Side-chain preferences of a minibinder against a bacterial radical SAM protein

A helical phenylalanine, with a proline close by, offers a nonpolar patch within a largely polar site on the bacterial TIGR01212 family radical SAM protein. Variants of a 66-residue minibinder against this site are ranked here, each against the running best. All structures are computed, and every effect comes from comparing predicted interfaces rather than from measurement.

Target sequence: MPELYNSLSSYLKSLFGCKVFKVTLDPGLSCPNRDGSKGVGGCAYCSSSTLLPKDHIPEAQIREQLLSGIEYVRKRHKAEKFIAYFQVNTNTHAPVDELKRLYEQALIPEVAAIAVSTRPDCLSNEVLDILCWLKTKKHLWLELGLQSANDATLALINRGHTKADFEGAAKRAAQRGLDVCAHIIIGLPGEGEKDALETTAFLNSLPIKGIKFHQLQIVRGTALEALWNKGEVRTQSLKEYASVMVKCIERLRGDIIIHRLCGDVPRQFLVAPVWGRSKFEVIEKITGLMKEQGTHQGALYAPI

Starting binder sequence: QRLEEVTFEEAPEDIQRRIIEILANLAFRGFDGPNYNVIRSERGTKYLIIVLEEDGRTTETIYRIH

Predicted starting complex, target first:
Amino acid sequence: MPELYNSLSSYLKSLFGCKVFKVTLDPGLSCPNRDGSKGVGGCAYCSSSTLLPKDHIPEAQIREQLLSGIEYVRKRHKAEKFIAYFQVNTNTHAPVDELKRLYEQALIPEVAAIAVSTRPDCLSNEVLDILCWLKTKKHLWLELGLQSANDATLALINRGHTKADFEGAAKRAAQRGLDVCAHIIIGLPGEGEKDALETTAFLNSLPIKGIKFHQLQIVRGTALEALWNKGEVRTQSLKEYASVMVKCIERLRGDIIIHRLCGDVPRQFLVAPVWGRSKFEVIEKITGLMKEQGTHQGALYAPI
Amino acid sequence: QRLEEVTFEEAPEDIQRRIIEILANLAFRGFDGPNYNVIRSERGTKYLIIVLEEDGRTTETIYRIH
């Protein structure tokens, strides 16, 4: 059966010959939108505490975090190869000497690939040099947060960067030969289907290699929950989300690897949307709609 | 070091706020695998937060470190 979309799992299996498992790492680096270097208060989806980024210091070194995560996965799966995933906070927001020392800790035989998550405004030429060096050691992609191609939306959620900042960062990284995965959130405040399709069209125009989608999620104790309680923010039903996702996927270039179709948060902390479904059930809803409509990734994309 | 499992409600308020921030960041960035965080309370007590995916669902476990 032909694949409905270009999935990360299929790509990694074709590249490494086996399933590759992620282990998430936290180097203890702050977010510039929280630590005062770019702004304070953080994104609207974060805690309102301005002290947490400055006080977040992991006690375990990267190597220890990685080996612990590998051990956990191996107890549950026949796992041979891993992704060292620097995902927590802004993983390029430090002096380059420190970045190199942190990234070196992931250079073990079990690691097939490294992923580094960061912001458009944290990619100096010196940082790009370190990422290029890291790419000589392991397969690498850069996860770069866009969230939305709508600058008014980015301002509303206090993102601290623009659509143009993302475009410039993605192009600079691609010019250096780095693989870029764009991260976006579907259903941000004030956004609907039209906005998601505009963001998709914007990304189609860029030299990116991957995209990561998930729905807006409201977590207890955040500024966003306060807005939710006042009726000032809405979330999508599963049906609405799945419909929008199908339209985005069918308009997305076929060469773009889709890293993620939905997010998940521990049930007791999720305020909205409460769909009552596992990640697998959400993915099945999306792919089920694609089958019903006879569509696939790129079916409505008009290449030049 | 000895690990004592605690509920979210049993953790001090500063640790609760920190756990919420960790989870909100992971929700914002799209959680993709095991995540281990050690955080320190205002009184110096350390807590280990483990966020895991099992059977397509994400859970968290909290330990007080002695």
């Amino acid at each position: 059966m032909p694949e409905l979309y270009n999935s990360l799992s299929s790509y990694l299996k074709s590249l490494f010959g086996c399933k590759v498992f992620k282990v998430t790492l936290d180097p203890g680096l702050s977010c510039p939108n929280r630590d005062g270097s770019k702004g304070v208060g953080g994104c609207a989806y974060c805690s309102s505490s301005t002290l947490l980024p400055k006080d977040h210091i992991p006690e375990a070194q990267i190597r220890e975090q990685l080996l612990s995560g590998i051990e956990y996965v191996r107890k549950r799966h026949k796992a041979e190869k891993f992704i060292a995933y620097f995902q927590v906070n802004t993983n390029t927001h430090a002096p380059v000497d420190e970045l190199k020392r942190l990234y070196e800790q992931a250079l073990i035989p079990e690691v097939a690939a490294i992923a580094v998550s960061t912001r458009p405004d944290c990619l100096s030429n010196e940082v790009l040099d370190i990422l290029c060096w890291l790419k000589t050691k392991k397969h690498l992609w850069l996860e770069l947060g866009l969230q939305s191609a709508n600058d008014a939306t980015l301002a509303l959620i206090n993102r601290g960067h623009t659509k143009a900042d993302f475009e410039g960062a993605a192009k600079r990284a691609a010019q250096r030969g780095l693989d870029v995965c764009a991260h976006i959130i579907i259903g941000l405040p004030g956004e609907g289907e039209k906005d998601a399709l505009e963001t998709t069209a914007f990304l189609n125009s860029l030299p990116i290699k991957g995209i990561k989608f998930h729905q807006l999620q409201i977590v207890r104790g955040t500024a966003l929950e306060a807005l939710w309680n006042k009726g000032e923010v809405r979330t999508q039903s599963l049906k609405e989300y799945a419909s929008v996702m199908v339209k985005c996927i069918e308009r997305l270039r076929g060469d773009i690897i889709i890293h993620r179709l939905c997010g998940d948060v521990p049930r007791q902390f999720l305020v909205a949307p409460v769909w009552g479904r596992s990640k697998f059930e959400v993915i099945e809803k999306i792919t089920g709609l694609m089958k019903e409509q006879g569509t696939h990734q790129g079916a409505l994309y008009a290449p030049i | 070091q000895r690990l004592e499992e605690v509920t979210f409600e049993e953790a001090p308020e500063d640790i609760q706020r920190r756990i919420i921030e960790i989870l909100a960041n992971l929700a914002f960035r799209g959680f993709d695998g095991p995540n281990y965080n050690v955080i320190r309370s205002e009184r110096g007590t350390k807590y280990l937060i483990i966020v895991l995916e099992e059977d397509g669902r994400t859970t968290e476990t909290i330990y007080r470190i002695h």

The first design, Val38Phe in the binder's second strand, ranks level with the start and is set aside. Valine only grazes target Ile57, Pro58 and Glu59, whereas phenylalanine lies against Ala60, Gln65 and Ser68 and pairs its backbone with Glu59. The broader contact brings no evident advantage.

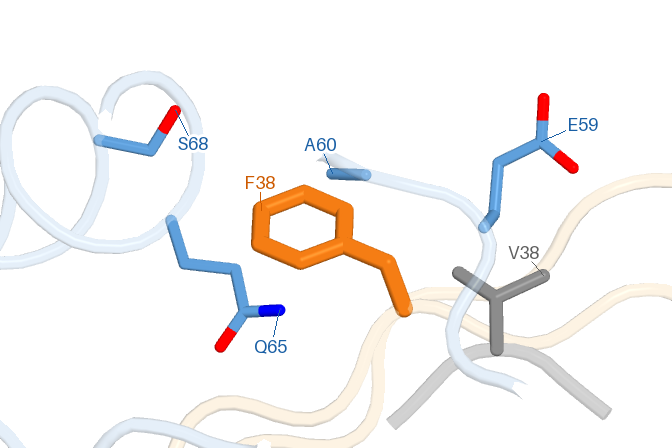
Val38Phe beside target Glu59, Ala60, Gln65 and Ser68, with the old side chain gray, the new one orange and target residues blue. Each close-up shows one of several predicted models, with close polar atoms joined by dashes; the text goes by what most predictions agree on, which may be fewer bonds.

For Thr59Ile/Glu60Leu, in the fourth strand, the predicted effect is positive, and this design becomes the running best. Binder position 59 hardly reaches target Pro266 with either side chain. Leu60 gives up the glutamate's hydrogen bond to target Gln268 but still rests on Pro266 and Phe269. A hydrocarbon side chain plausibly suits those rings better than a carboxylate, although neither mutation can be credited alone.

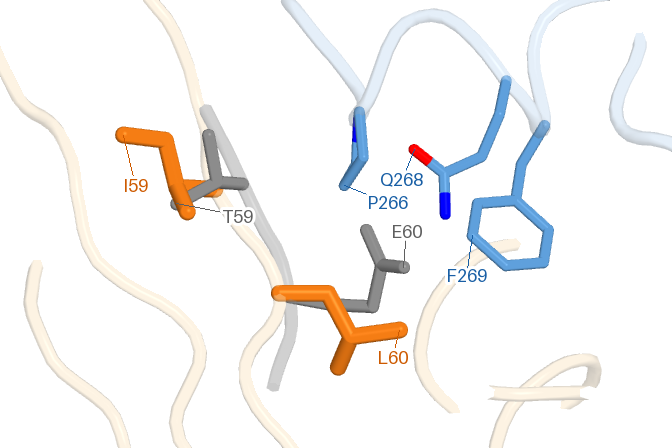
Thr59Ile/Glu60Leu with target Pro266, Gln268 and Phe269.

Thr58Phe, in the same strand, leaves the ranking essentially unchanged and is not kept. Threonine hydrogen-bonds to target Asp264 through both side chain and backbone, and lies along Asp264, Val265 and Pro266. Phenylalanine retains only the backbone bond and the Pro266 contact, suggesting that the hydroxyl is dispensable.

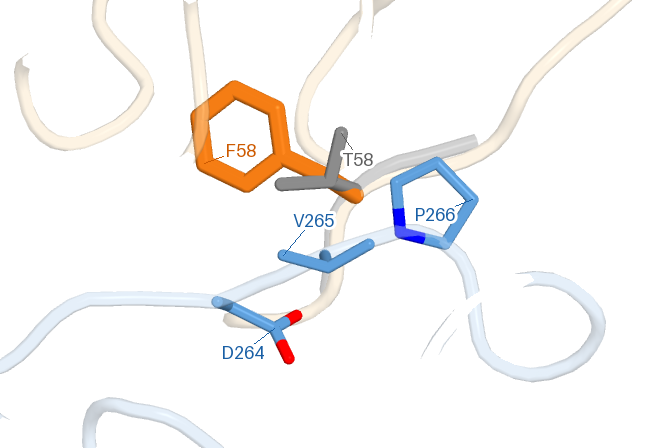
Thr58Phe with target Asp264, Val265 and Pro266.

Pro34Val, in the second strand, ranks higher and is carried forward. Proline already touches target Val23 and Val73 and shares a backbone hydrogen bond with Thr24. Valine preserves these contacts, reaches Gly69 and extends the backbone pairing to Lys22. Unlike proline, it has an amide hydrogen to donate, so better pairing with the target strand is a likely explanation.

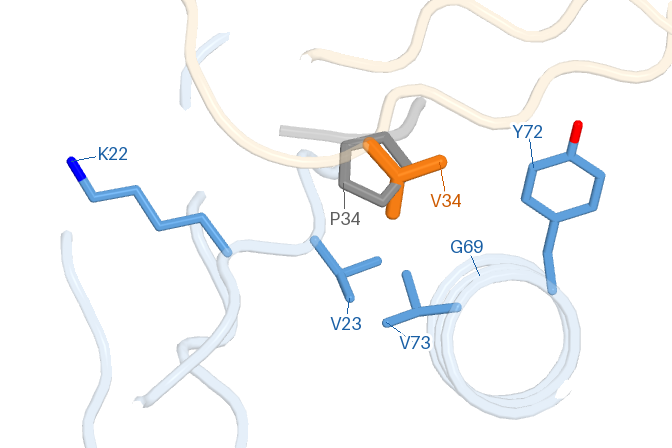
Pro34Val among target Lys22, Val23, Gly69, Tyr72 and Val73.

The predicted effect of Phe8Tyr/Asn25Ser is neutral, and the running best stands. Either ring at binder loop position 8 leans on target Phe269. In the binder's helix, Asn25 only brushes target Gln87, Val88 and Asn89, and serine makes no lasting contact, so the interface changes little.

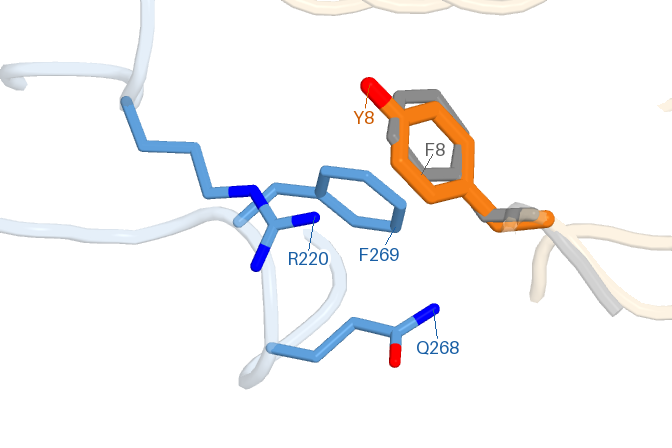
Phe8Tyr with target Arg220, Gln268 and Phe269.

Phe8Tyr/Phe28Ser also ranks about the same and is not adopted. Tyr8 now meets target Arg220 as well as Phe269. In the helix, Phe28 sits among target Tyr45, Cys46, Gln147 and Ile185, while serine keeps only Cys46 of these and hydrogen-bonds to its backbone. The bonds from the binder's backbone to target His183 and His214 survive, and may matter more than the ring, though the mutations could also offset each other.

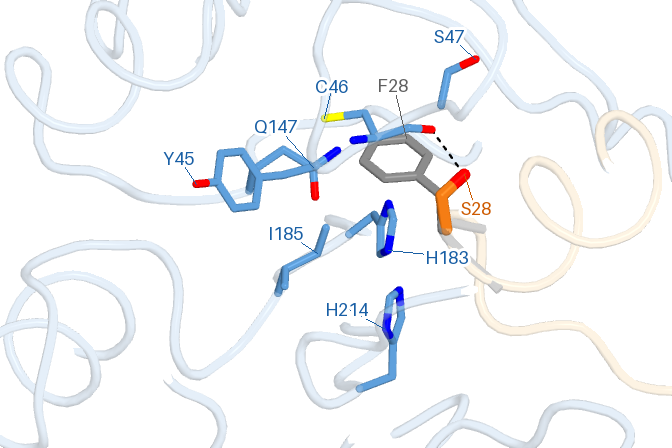
Phe28Ser among target Tyr45, Cys46, Gln147, His183, Ile185 and His214.

With Asn35Tyr, in the second strand, the design ranks higher and becomes the running best. Asparagine offers a hydrogen bond to target Thr24. Tyrosine instead spreads across Thr24, Asp26 and Val88 and hydrogen-bonds to Asp26. A ring tipped with a hydroxyl seems well matched to this partly nonpolar, partly acidic surface. Elsewhere, binder Asn25 gains hydrogen bonds to target Asn89, which may contribute.

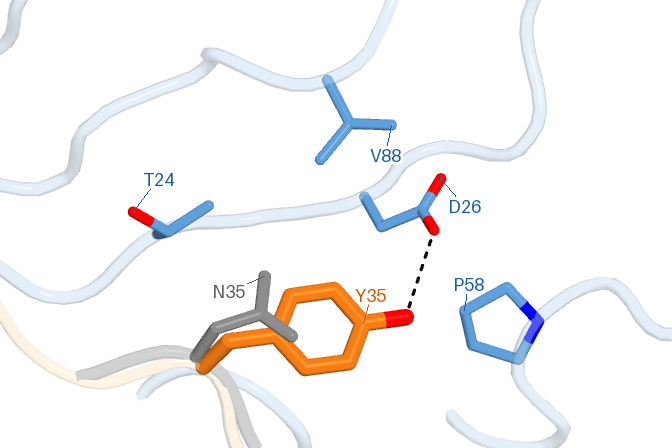
Asn35Tyr with target Thr24, Asp26, Pro58 and Val88.

Arg18Ser, in the helix, makes no appreciable difference to the ranking, so arginine stays. The salt bridge to target Asp26 disappears, but serine still touches His56 and hydrogen-bonds to the backbone of Asp55 in place of that of His56. Binder Glu21 and Ile22 also settle against target His56, perhaps making up for the loss.

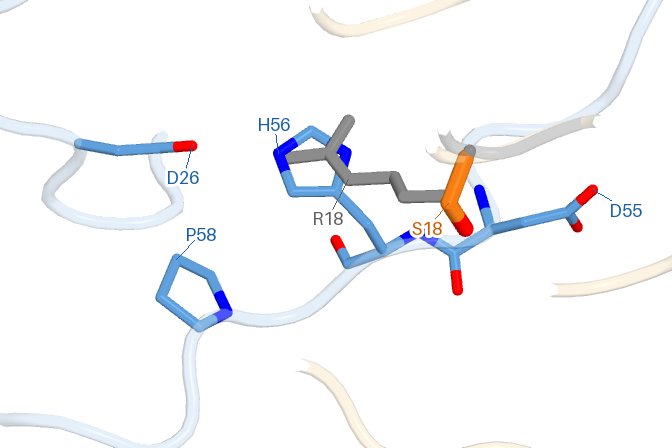
Arg18Ser with target Asp26, Asp55, His56 and Pro58.

Back in the fourth strand, Thr58Ile has a neutral predicted effect and is dropped. Isoleucine, branched like threonine, maintains the packing along target Asp264, Val265 and Pro266 but loses the hydrogen bonding to Asp264. Together with Thr58Phe, this suggests that the position accepts nonpolar side chains without profiting from them.

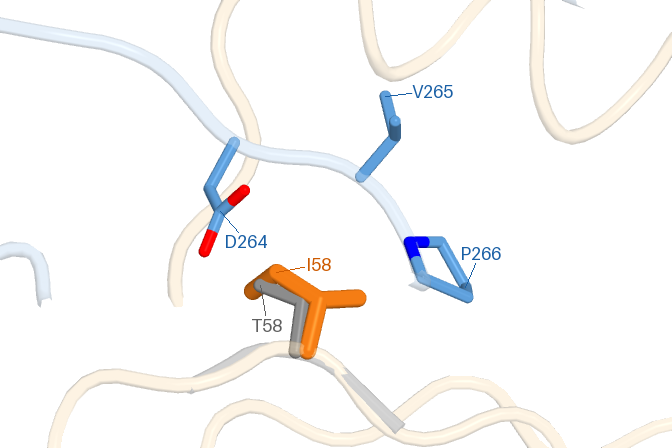
Thr58Ile with target Asp264, Val265 and Pro266.

The neighbouring mutation Arg57Leu ranks alongside the running best without replacing it. Arginine lies close to target Arg267, a potentially repulsive pairing, and leucine removes that charge while contacting target Ser278. The contacts do not explain why this apparent relief brings no gain.

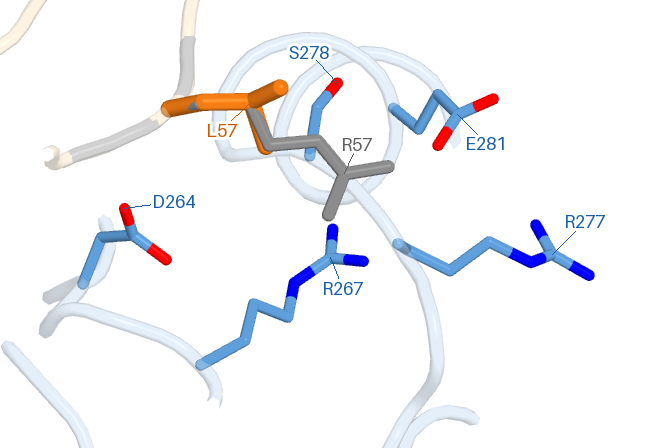
Arg57Leu with target Asp264, Arg267, Arg277, Ser278 and Glu281.

For Glu9Asp/Lys46Tyr the predicted effect is negative, and both mutations are discarded. Aspartate at binder loop position 9 preserves the salt bridge to target Arg220. In the third strand, Lys46 scarcely reaches target Glu59, and tyrosine finds no stable partner. The cost may be indirect, since binder Tyr36 loses target Tyr72 and binder Asn37 loses target Pro58 and Gln65, although new salt bridges appear elsewhere. Neither mutation can be singled out.

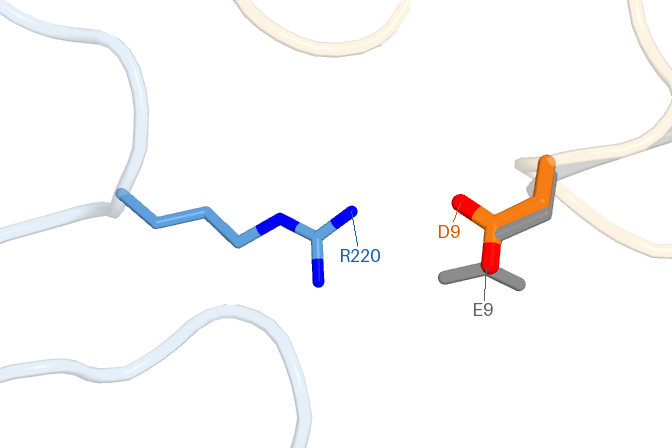
Glu9Asp beside target Arg220.

Ile20Val/Glu21Leu, in the helix, ranks neither higher nor lower and is left behind. Shortening Ile20 keeps its contact with target Gly221 but forfeits Phe269. Glu21 only skims target Ser47, whereas leucine rests on target Leu52. Packing lost at one position may be balanced by packing gained at the other.

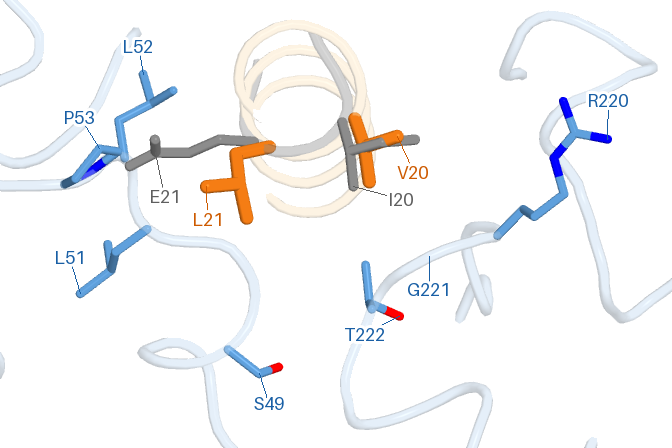
Ile20Val/Glu21Leu with target Ser49, Leu51, Leu52, Pro53, Arg220, Gly221 and Thr222.

The ranking likewise holds steady with Ile20Leu, and isoleucine is retained. Leucine stays on target Phe269 and trades Gly221 for Arg220, while binder Phe8 and Glu9 lose their contacts with that arginine. This part of the target appears to accommodate several aliphatic shapes.

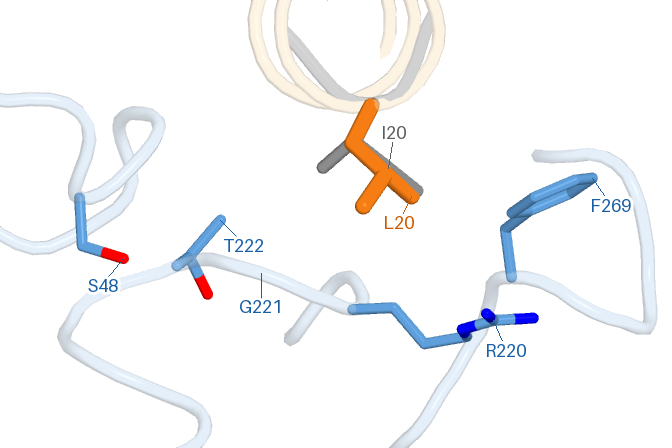
Ile20Leu with target Ser48, Arg220, Gly221, Thr222 and Phe269.

Glu9Val is neutral in its predicted effect and is not taken up. Valine abolishes the loop's salt bridge to target Arg220 and makes no persistent contact of its own, so the bridge seems to contribute little. This hints that Lys46Tyr lies behind the lower rank of Glu9Asp/Lys46Tyr, though an effect peculiar to aspartate remains possible.

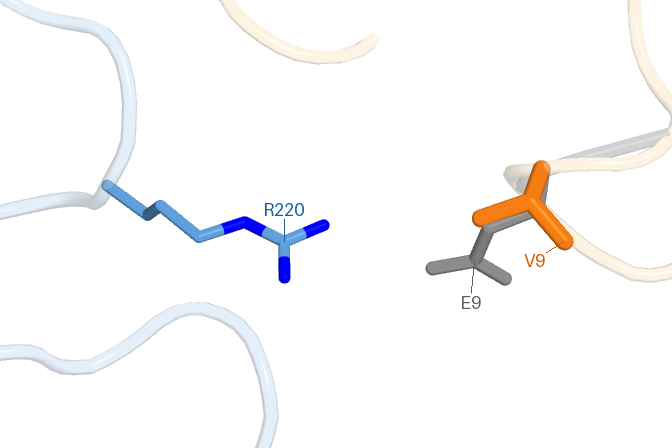
Glu9Val beside target Arg220.

The best design overall carries Pro34Val/Asn35Tyr/Thr59Ile/Glu60Leu. It ranks far higher than the start, and its interface is predicted with confidence.

Final binder sequence: QRLEEVTFEEAPEDIQRRIIEILANLAFRGFDGVYYNVIRSERGTKYLIIVLEEDGRTILTIYRIH

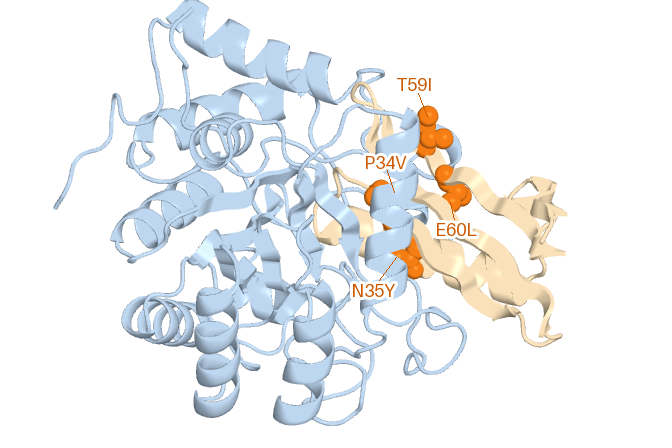
The whole final complex, with the target pale blue, the binder pale orange and the side chains that differ from the start as orange spheres.

The predictions favor a binder whose second strand pairs with the backbone of target Lys22 and Thr24. Binder position 34 does better with valine, a small nonpolar residue with a free backbone amide, and position 35 with tyrosine, which covers target Thr24 and Val88 while bonding to Asp26. In the fourth strand, the favored combination is aliphatic side chains at positions 59 and 60, the latter joining binder Leu23 on target Pro266 and Phe269. The modelled interface also includes salt bridges from binder Asp32 to target Lys22 and Arg260, from binder Arg40 to target Glu59, and from binder Glu54 to target Arg76, although no design tests them.

Binder positions 8, 18, 20, 21, 25, 28, 38, 57 and 58 tolerate the replacements tried, some only as part of a pair, and position 9 tolerates valine, so an added contact or a lost salt bridge is a poor guide by itself. What the predictions disfavor is proline at position 34, the shorter asparagine at 35, the polar combination of Thr59 and Glu60, and the paired mutation Glu9Asp/Lys46Tyr.